# Exploring a minibinder for an acyl-CoA thioesterase, one replacement at a time

The target is an acyl-CoA thioesterase from Eubacteriales: MQLRPYEHQIQYYETDQMKVVHHSNYIRWFEEARTDFMRQIGLPYEELEKKGILCPVLEASAKYLRMLKFGDTARIDLTIKEYNGIKLVISYQVVNKKTNMIHCKGETSHCFLTELGKPISLKKNYPVYHEKFISCMEPEETEEPDKLETAAEPQIDEKDNKKEKVEE

The starting design is an 81-residue minibinder: MAEVIKKLEDNGAIRANIDGMDYKFKYFKDEGRYELWIKDDDGRYTNQMSAYDIMTIFAIFRDVYEKLPHADVEVVDDDDN

In silico complex, binder last:
């Protein structure tokens, strides 16, 4: 299944006086990307809410690998790491759209509850929704480099002037 | 509920079926850590949540908090998930 990644234009208020993004904003971007993903697969949160299905975050984590600054655009690449009908684990990669470098890796875990806090099995109780998640997990893939740059997703390519940033 | 929590803490793991859903709680005495596991449709227990205060788990899984004191709770071995 091919999904459009979520893009976030970094806002001045998300940064400190050096224009560096404060680390807390990445968790918010994960939520934005997750919301967009759910809409794209036909499970917008408003539909889940109409059915009385809550999907709380049980755990969230982030590793901050490179700084993002005001003026950058973040692309958040989301994949389902684990799903079995009662638990959902999502991985996130935050990529600088222009350089295609990974700036943050994150993960969230979720369950499904009724409004009274009772666990739901999507496989048993909402099989159509279950199949939508299952469809997203099969990246039978052929070609995804775990090399972190040069991501193969739809992005601008060549002409990147950059070069060798002298670094020690 | 105090009686159920004591049973969990004394024995390390308990199970209960509530409304057709199979739950397993684990307690790791050396850490003071609790885990909630729920059996998926393939018959395997999947970890849902881990916390150092069991009330943190119950704040999310509120139906279990309400019903566990009235359920048939079974002490189990914590040798697999």
């Amino acid at each position: 299944m091919q999904l459009r990644p979520y893009e976030h234009q970094i806002q001045y208020y998300e940064t400190d006086q050096m224009k560096v993004v404060h680390h807390s904003n990445y968790i918010r971007w994960f939520e934005e990307a997750r919301t967009d993903f759910m809409r794209q697969i036909g499970l917008p949160y408003e539909e889940l809410e109409k059915k009385g299905i809550l999907c709380p975050v049980l755990e969230a984590s982030a590793k901050y690998l490179r700084m993002l600054k005001f003026g950058d655009t973040a692309r958040i690449d989301l994949t389902i790491k684990e799903y079995n009908g009662i638990k959902l684990v999502i991985s996130y990669q935050v990529v600088n759209k222009k350089t295609n470098m990974i700036h943050c890796k994150g993960e969230t875990s979720h369950c499904f509850l009724t409004e009274l806090g009772k666990p739901i099995s999507l496989k048993k109780n909402y099989p159509v929704y279950h199949e939508k998640f299952i469809s997203c997990m099969e990246p039978e893939e052929t070609e995804e480099p775990d090399k972190l740059e040069t991501a193969a997703e739809p992005q601008i390519d060549e002409k990147d002037n950059k070069k060798e940033k002298v670094e020690e | 509920m105090a009686e159920v929590i004591k049973k969990l803490e004394d024995n390390g793991a308990i199970r209960a079926n509530i409304d057709g859903m199979d739950y397993k709680f684990k307690y790791f005495k050396d850490e003071g850590r609790y885990e909630l596991w729920i059996k998926d449709d393939d018959g395997r227990y999947t970890n849902q949540m881990s916390a150092y205060d069991i009330m943190t788990i119950f704040a999310i899984f509120r139906d279990v908090y309400e019903k566990l004191p009235h359920a048939d709770v079974e002490v189990v071995d914590d040798d697999d998930n």

The site is mostly loops, with a short stretch of strand. The target's L58, I86, C111, L113 and P119 offer nonpolar surface, its N84 and S121 offer hydrogen bonds, and its charged residues include E59, K87, K118, K123 and K124.

All structures and outcomes here are computed, not measured. Each mutant is compared with its parent, the best design so far.

## Q48R

Binder Q48, on strand 4, only grazes target L58, I86, K87 and C111. Is Q48R expected to bind worse than the parent?

Prediction: Yes, far worse. The mutant has no reliable modelled pose, so there are no contacts to interpret. A positive charge may be unwelcome on a largely nonpolar patch beside target K87.

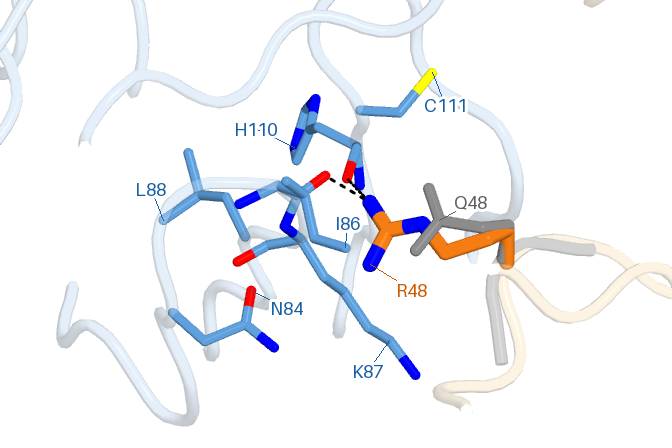
Q48R near target N84, I86, K87 and C111, with the old side chain gray, the new one orange and target residues blue. Each close-up shows one of several predicted models, with close polar atoms joined by dashes; some don't hold up in repeat predictions, and the text doesn't count them.

## I38L

Binder I38, on strand 3, rests against target I86 and P119. Is I38L a favorable change for predicted binding?

Prediction: It is neutral, and the parent stays. Leucine keeps the contact with target P119 but loses I86, suggesting some latitude in the shape of this nonpolar side chain.

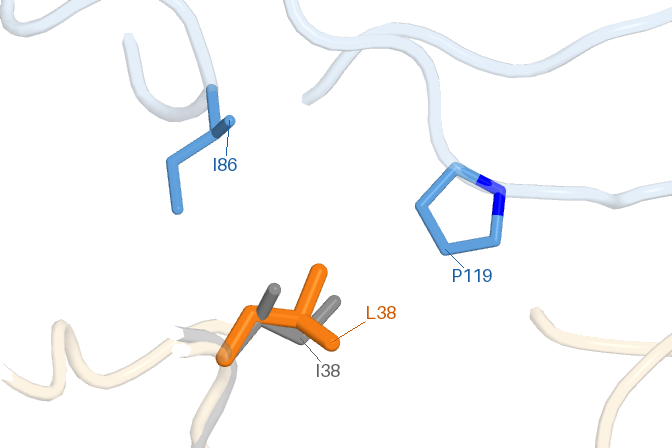
I38L beside target I86 and P119.

## D41R

Binder D41, in a loop, hydrogen-bonds to target S121 and leans on K123. How does D41R change modelled affinity?

Prediction: It probably lowers it sharply. Arginine lies against target K123 and K124, and the hydrogen bond is gone. Reversing the charge beside these lysines likely turns attraction into repulsion.

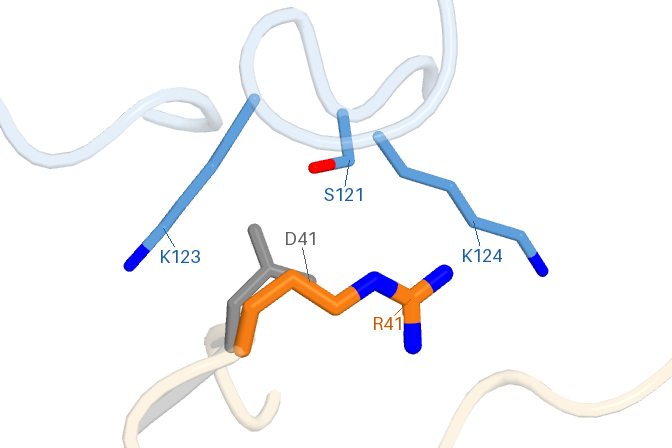
D41R with target S121, K123 and K124.

## Q48F

Suppose phenylalanine replaces binder Q48, which skims target L58, I86, K87 and C111. Would Q48F be a predicted upgrade?

Prediction: Yes, an upgrade, and this mutant becomes the parent. The ring packs against those same residues, while binder M49 and F61 gain contact with target L58. A large nonpolar group probably fills space that glutamine leaves open.

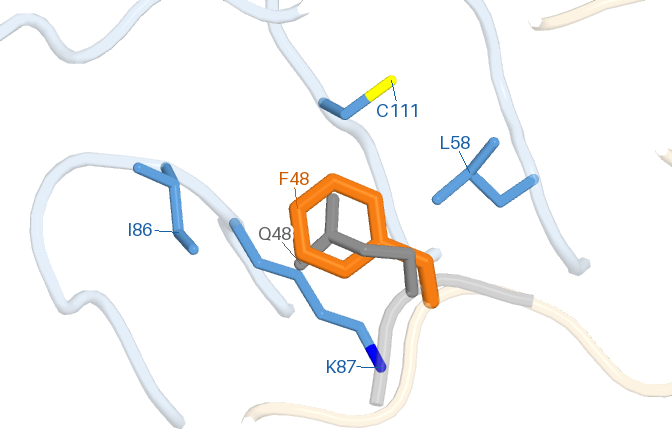
Q48F among target L58, I86, K87 and C111.

## I38D

I38D puts an acid where the binder's isoleucine meets target I86 and P119. Does computed binding improve over the new parent?

Prediction: No, it declines. Aspartate touches only target I86. Binder F48 gains target P119 but loses L58 and K87, and binder M49 also loses target L58. Since leucine is tolerated, the likely problem is a charge against nonpolar surface.

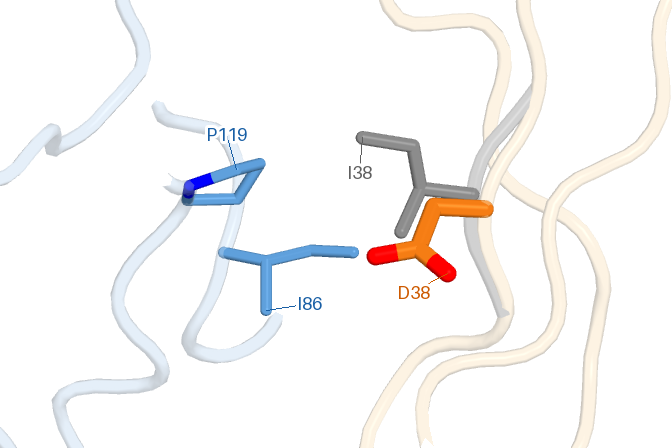
I38D beside target I86 and P119.

## F61Q

From a loop, binder F61 covers target L58, C111, L113 and P119. Is F61Q predicted to bind worse than the parent?

Prediction: Yes, much worse. Glutamine merely brushes these residues and target G117, and binder F48 loses target L58. Binder R62 gains packing against target G117, but that apparently cannot make up for the ring's broad nonpolar contact.

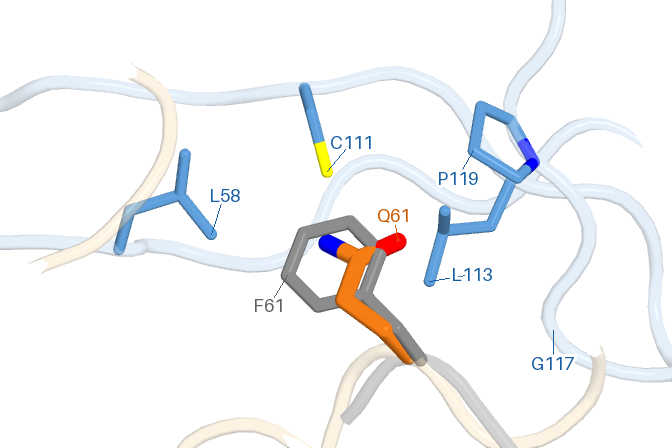
F61Q with target L58, C111, L113, G117 and P119.

## D40Y

Binder D40, on strand 3, hydrogen-bonds to target N84 and touches I86. Does D40Y favor binding in the model?

Prediction: No, it is strongly unfavorable. Tyrosine contacts both residues without the hydrogen bond. Next door, binder D41 and D42 lose their links to target S121 and K123, suggesting that the replacement disturbs the adjoining loop.

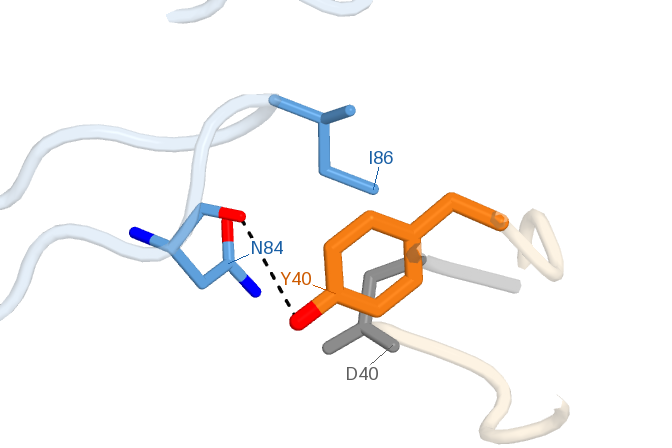
D40Y beside target N84 and I86.

## F48E

The parent's F48 sits against target L58, I86, K87 and C111. What does F48E do to predicted affinity?

Prediction: It probably lowers it. Glutamate retains only target I86, and binder M49 and F61 both lose target L58. With glutamine, arginine and glutamate all trailing phenylalanine, this patch seems to prefer nonpolar bulk to polarity or either charge.

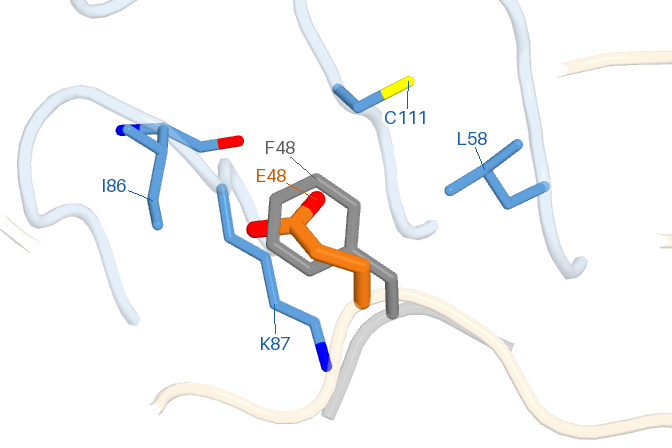
F48E among target L58, I86, K87 and C111.

## T46S

Binder T46, on strand 4, hydrogen-bonds to target N84 and rests on K87. Would swapping in serine upgrade modelled binding?

Prediction: No, it is more of a wash, and threonine stays. Serine keeps the hydrogen bond and gives up the packing on target K87, so threonine's methyl group appears to add little.

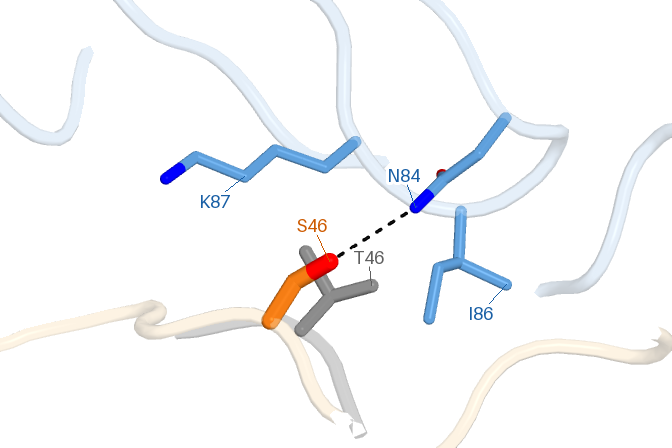
T46S near target N84, I86 and K87.

## D41A

D41A trims the binder side chain that bonds to target S121 and touches K123. Is this mutant expected to bind worse than the parent?

Prediction: Yes, worse. Alanine still touches target K123, but has neither the hydrogen bond nor the negative charge. Either loss could be responsible.

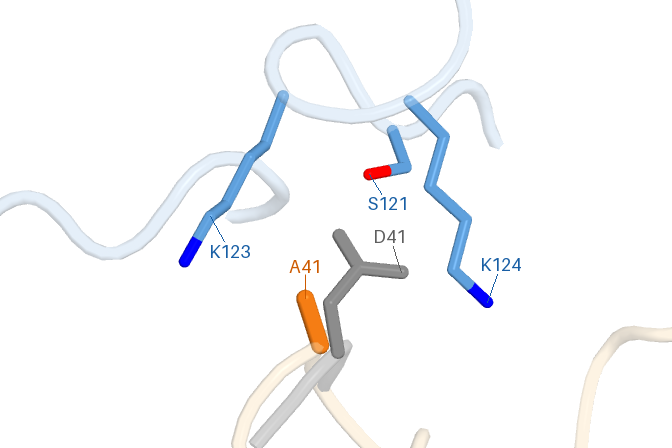
D41A with target S121, K123 and K124.

## D42F

The binder's loop residue D42 forms a salt bridge with target K123. Is D42F a weaker predicted binder than the parent?

Prediction: Yes, weaker. The new ring and binder D40 both pack against target N84, but the salt bridge disappears and binder M49 loses target L58. The added packing seems a poor trade for the charge pair.

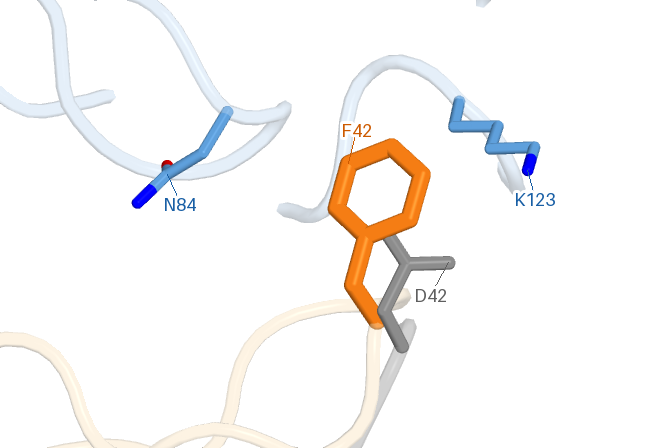
D42F near target N84 and K123.

## Y23Q

Binder Y23, on strand 2, lies against target P119. Is Y23Q favorable for computed binding?

Prediction: It neither helps nor harms, so the parent is unchanged. Glutamine hardly reaches target P119, but binder V64 now packs there, and binder D19 adds packing on target K118. These gains may offset the missing ring.

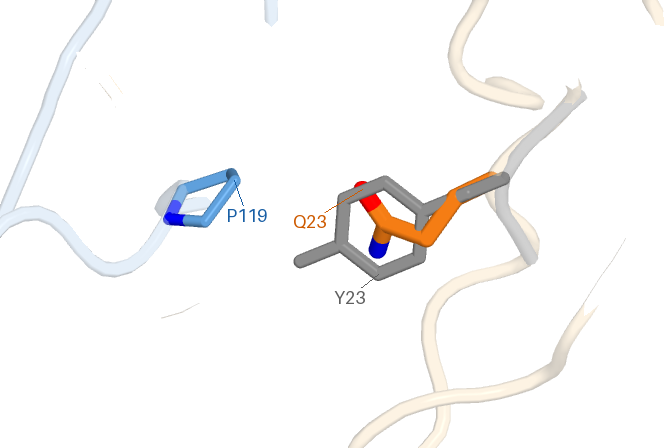
Y23Q beside target P119.

## D41N

D41N puts a neutral amide of similar size where the binder's aspartate bonds to target S121 and contacts K123. How does expected affinity change?

Prediction: It probably falls. Asparagine preserves the hydrogen bond but loses contact with target K123. Together, the replacements here point to charge: neutral alanine and asparagine both hurt, and positive arginine hurts greatly.

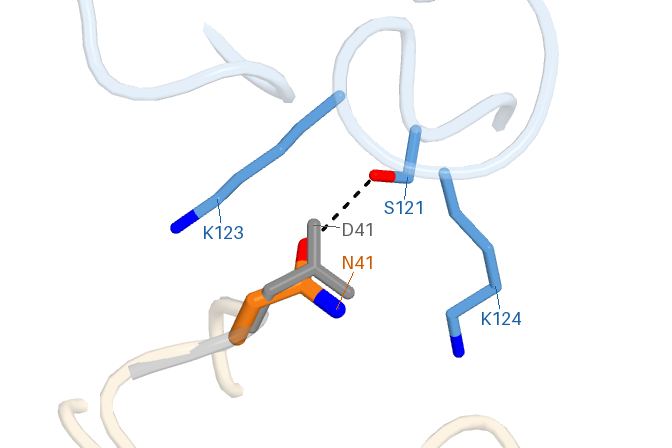
D41N with target S121, K123 and K124.

## D40Q

D40Q lengthens and neutralizes the binder side chain that bonds to target N84 and touches I86. Does modelled binding improve on the parent's?

Prediction: No, it declines steeply. Glutamine bonds to and packs on target N84 but leaves I86. Binder D41 loses its bond to target S121, and binder D42 its salt bridge to target K123. As with tyrosine, the loop's contacts suffer, so they may depend on aspartate's short reach, its charge or both.

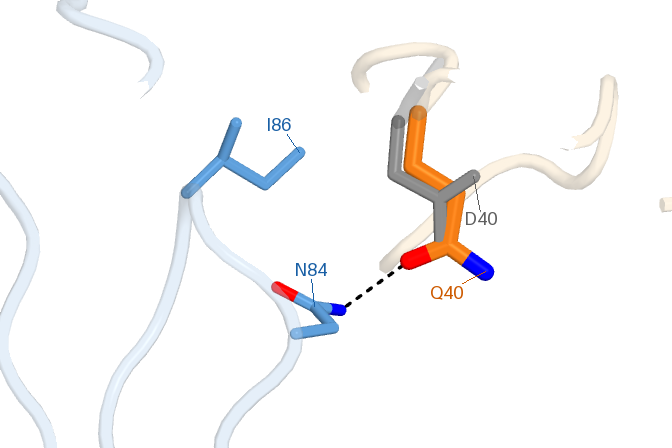
D40Q beside target N84 and I86.

## N47Y

Binder N47, on strand 4, makes a backbone hydrogen bond to target K87. Would tyrosine here be an upgrade for predicted binding?

Prediction: Yes, and N47Y joins Q48F in the parent. Tyrosine keeps the backbone bond and also reaches target E59, packing against it and forming a hydrogen bond. The gain likely comes from adding a partner without giving one up.

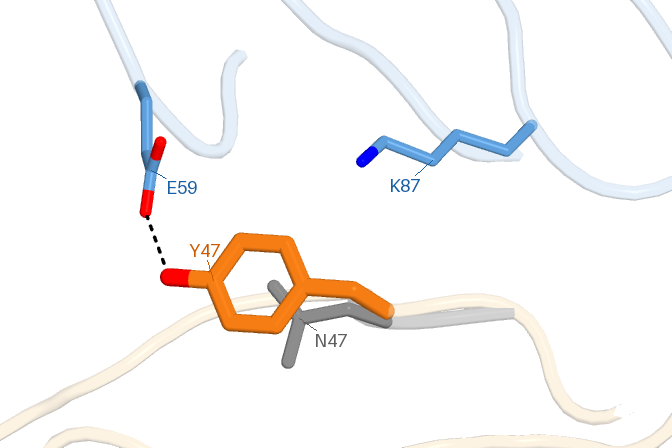
N47Y with target E59 and K87.

## M49I

In this parent, M49 on binder strand 4 makes only glancing contact with target L58 and E59. Is M49I expected to bind worse?

Prediction: No, the two are comparable, and methionine stays. Isoleucine does pack against target L58, and the contacts do not explain why that brings no benefit.

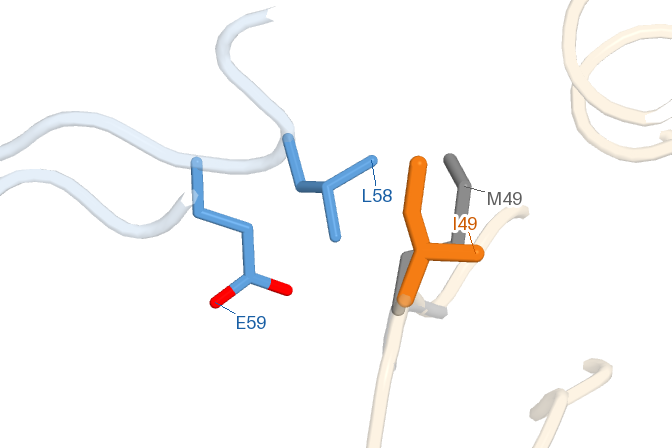
M49I near target L58 and E59.

## D10E

Binder D10, in helix 1, has no consistent contact with the target. Is D10E favorable for modelled binding?

Prediction: It is neutral and is not carried forward. Glutamate finds no lasting partner either, so the extra length probably leaves the interface undisturbed.

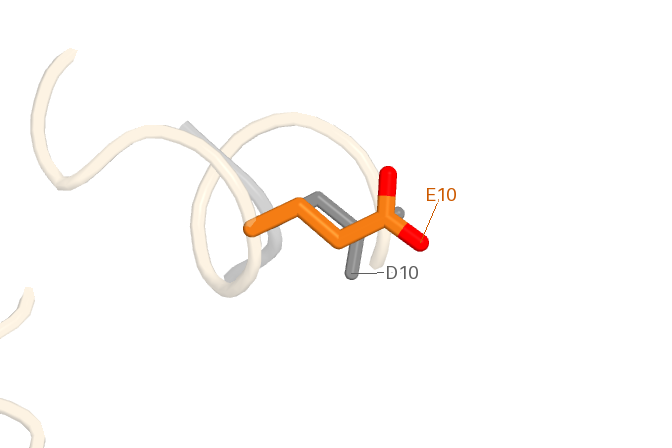
D10E, with no target residue close enough to show.

## The final design

The best design overall carries Q48F and N47Y: MAEVIKKLEDNGAIRANIDGMDYKFKYFKDEGRYELWIKDDDGRYTYFMSAYDIMTIFAIFRDVYEKLPHADVEVVDDDDN

It is predicted to bind better than the starting design, and its interface is modelled with confidence.

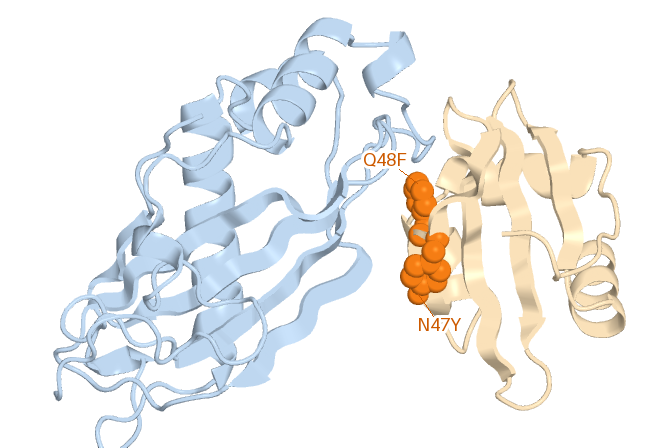
The final complex, with the target pale blue, the binder pale orange and binder Y47 and F48 as orange spheres.

## What this target wants from a binder

The predictions favor a nonpolar center with aromatic rings at binder positions 48 and 61. Together, these phenylalanines cover target L58, I86, K87, C111, L113 and P119. Binder position 38 supports them with a nonpolar side chain, either isoleucine or leucine.

They also favor aspartates at binder positions 40, 41 and 42, facing target N84, S121 and K123. Every replacement tried in this stretch fares worse, even the amides that keep their own hydrogen bond. On binder strand 4, tyrosine at 47 adds contact with target E59, while either threonine or serine at 46 supplies a hydrogen bond to target N84. Binder positions 10, 23 and 49 each tolerate the one replacement tried.

The changes to avoid, by these predictions, are polar or charged side chains in the nonpolar center, larger residues at binder position 40, and the loss of negative charge near target K123, above all its reversal at binder position 41.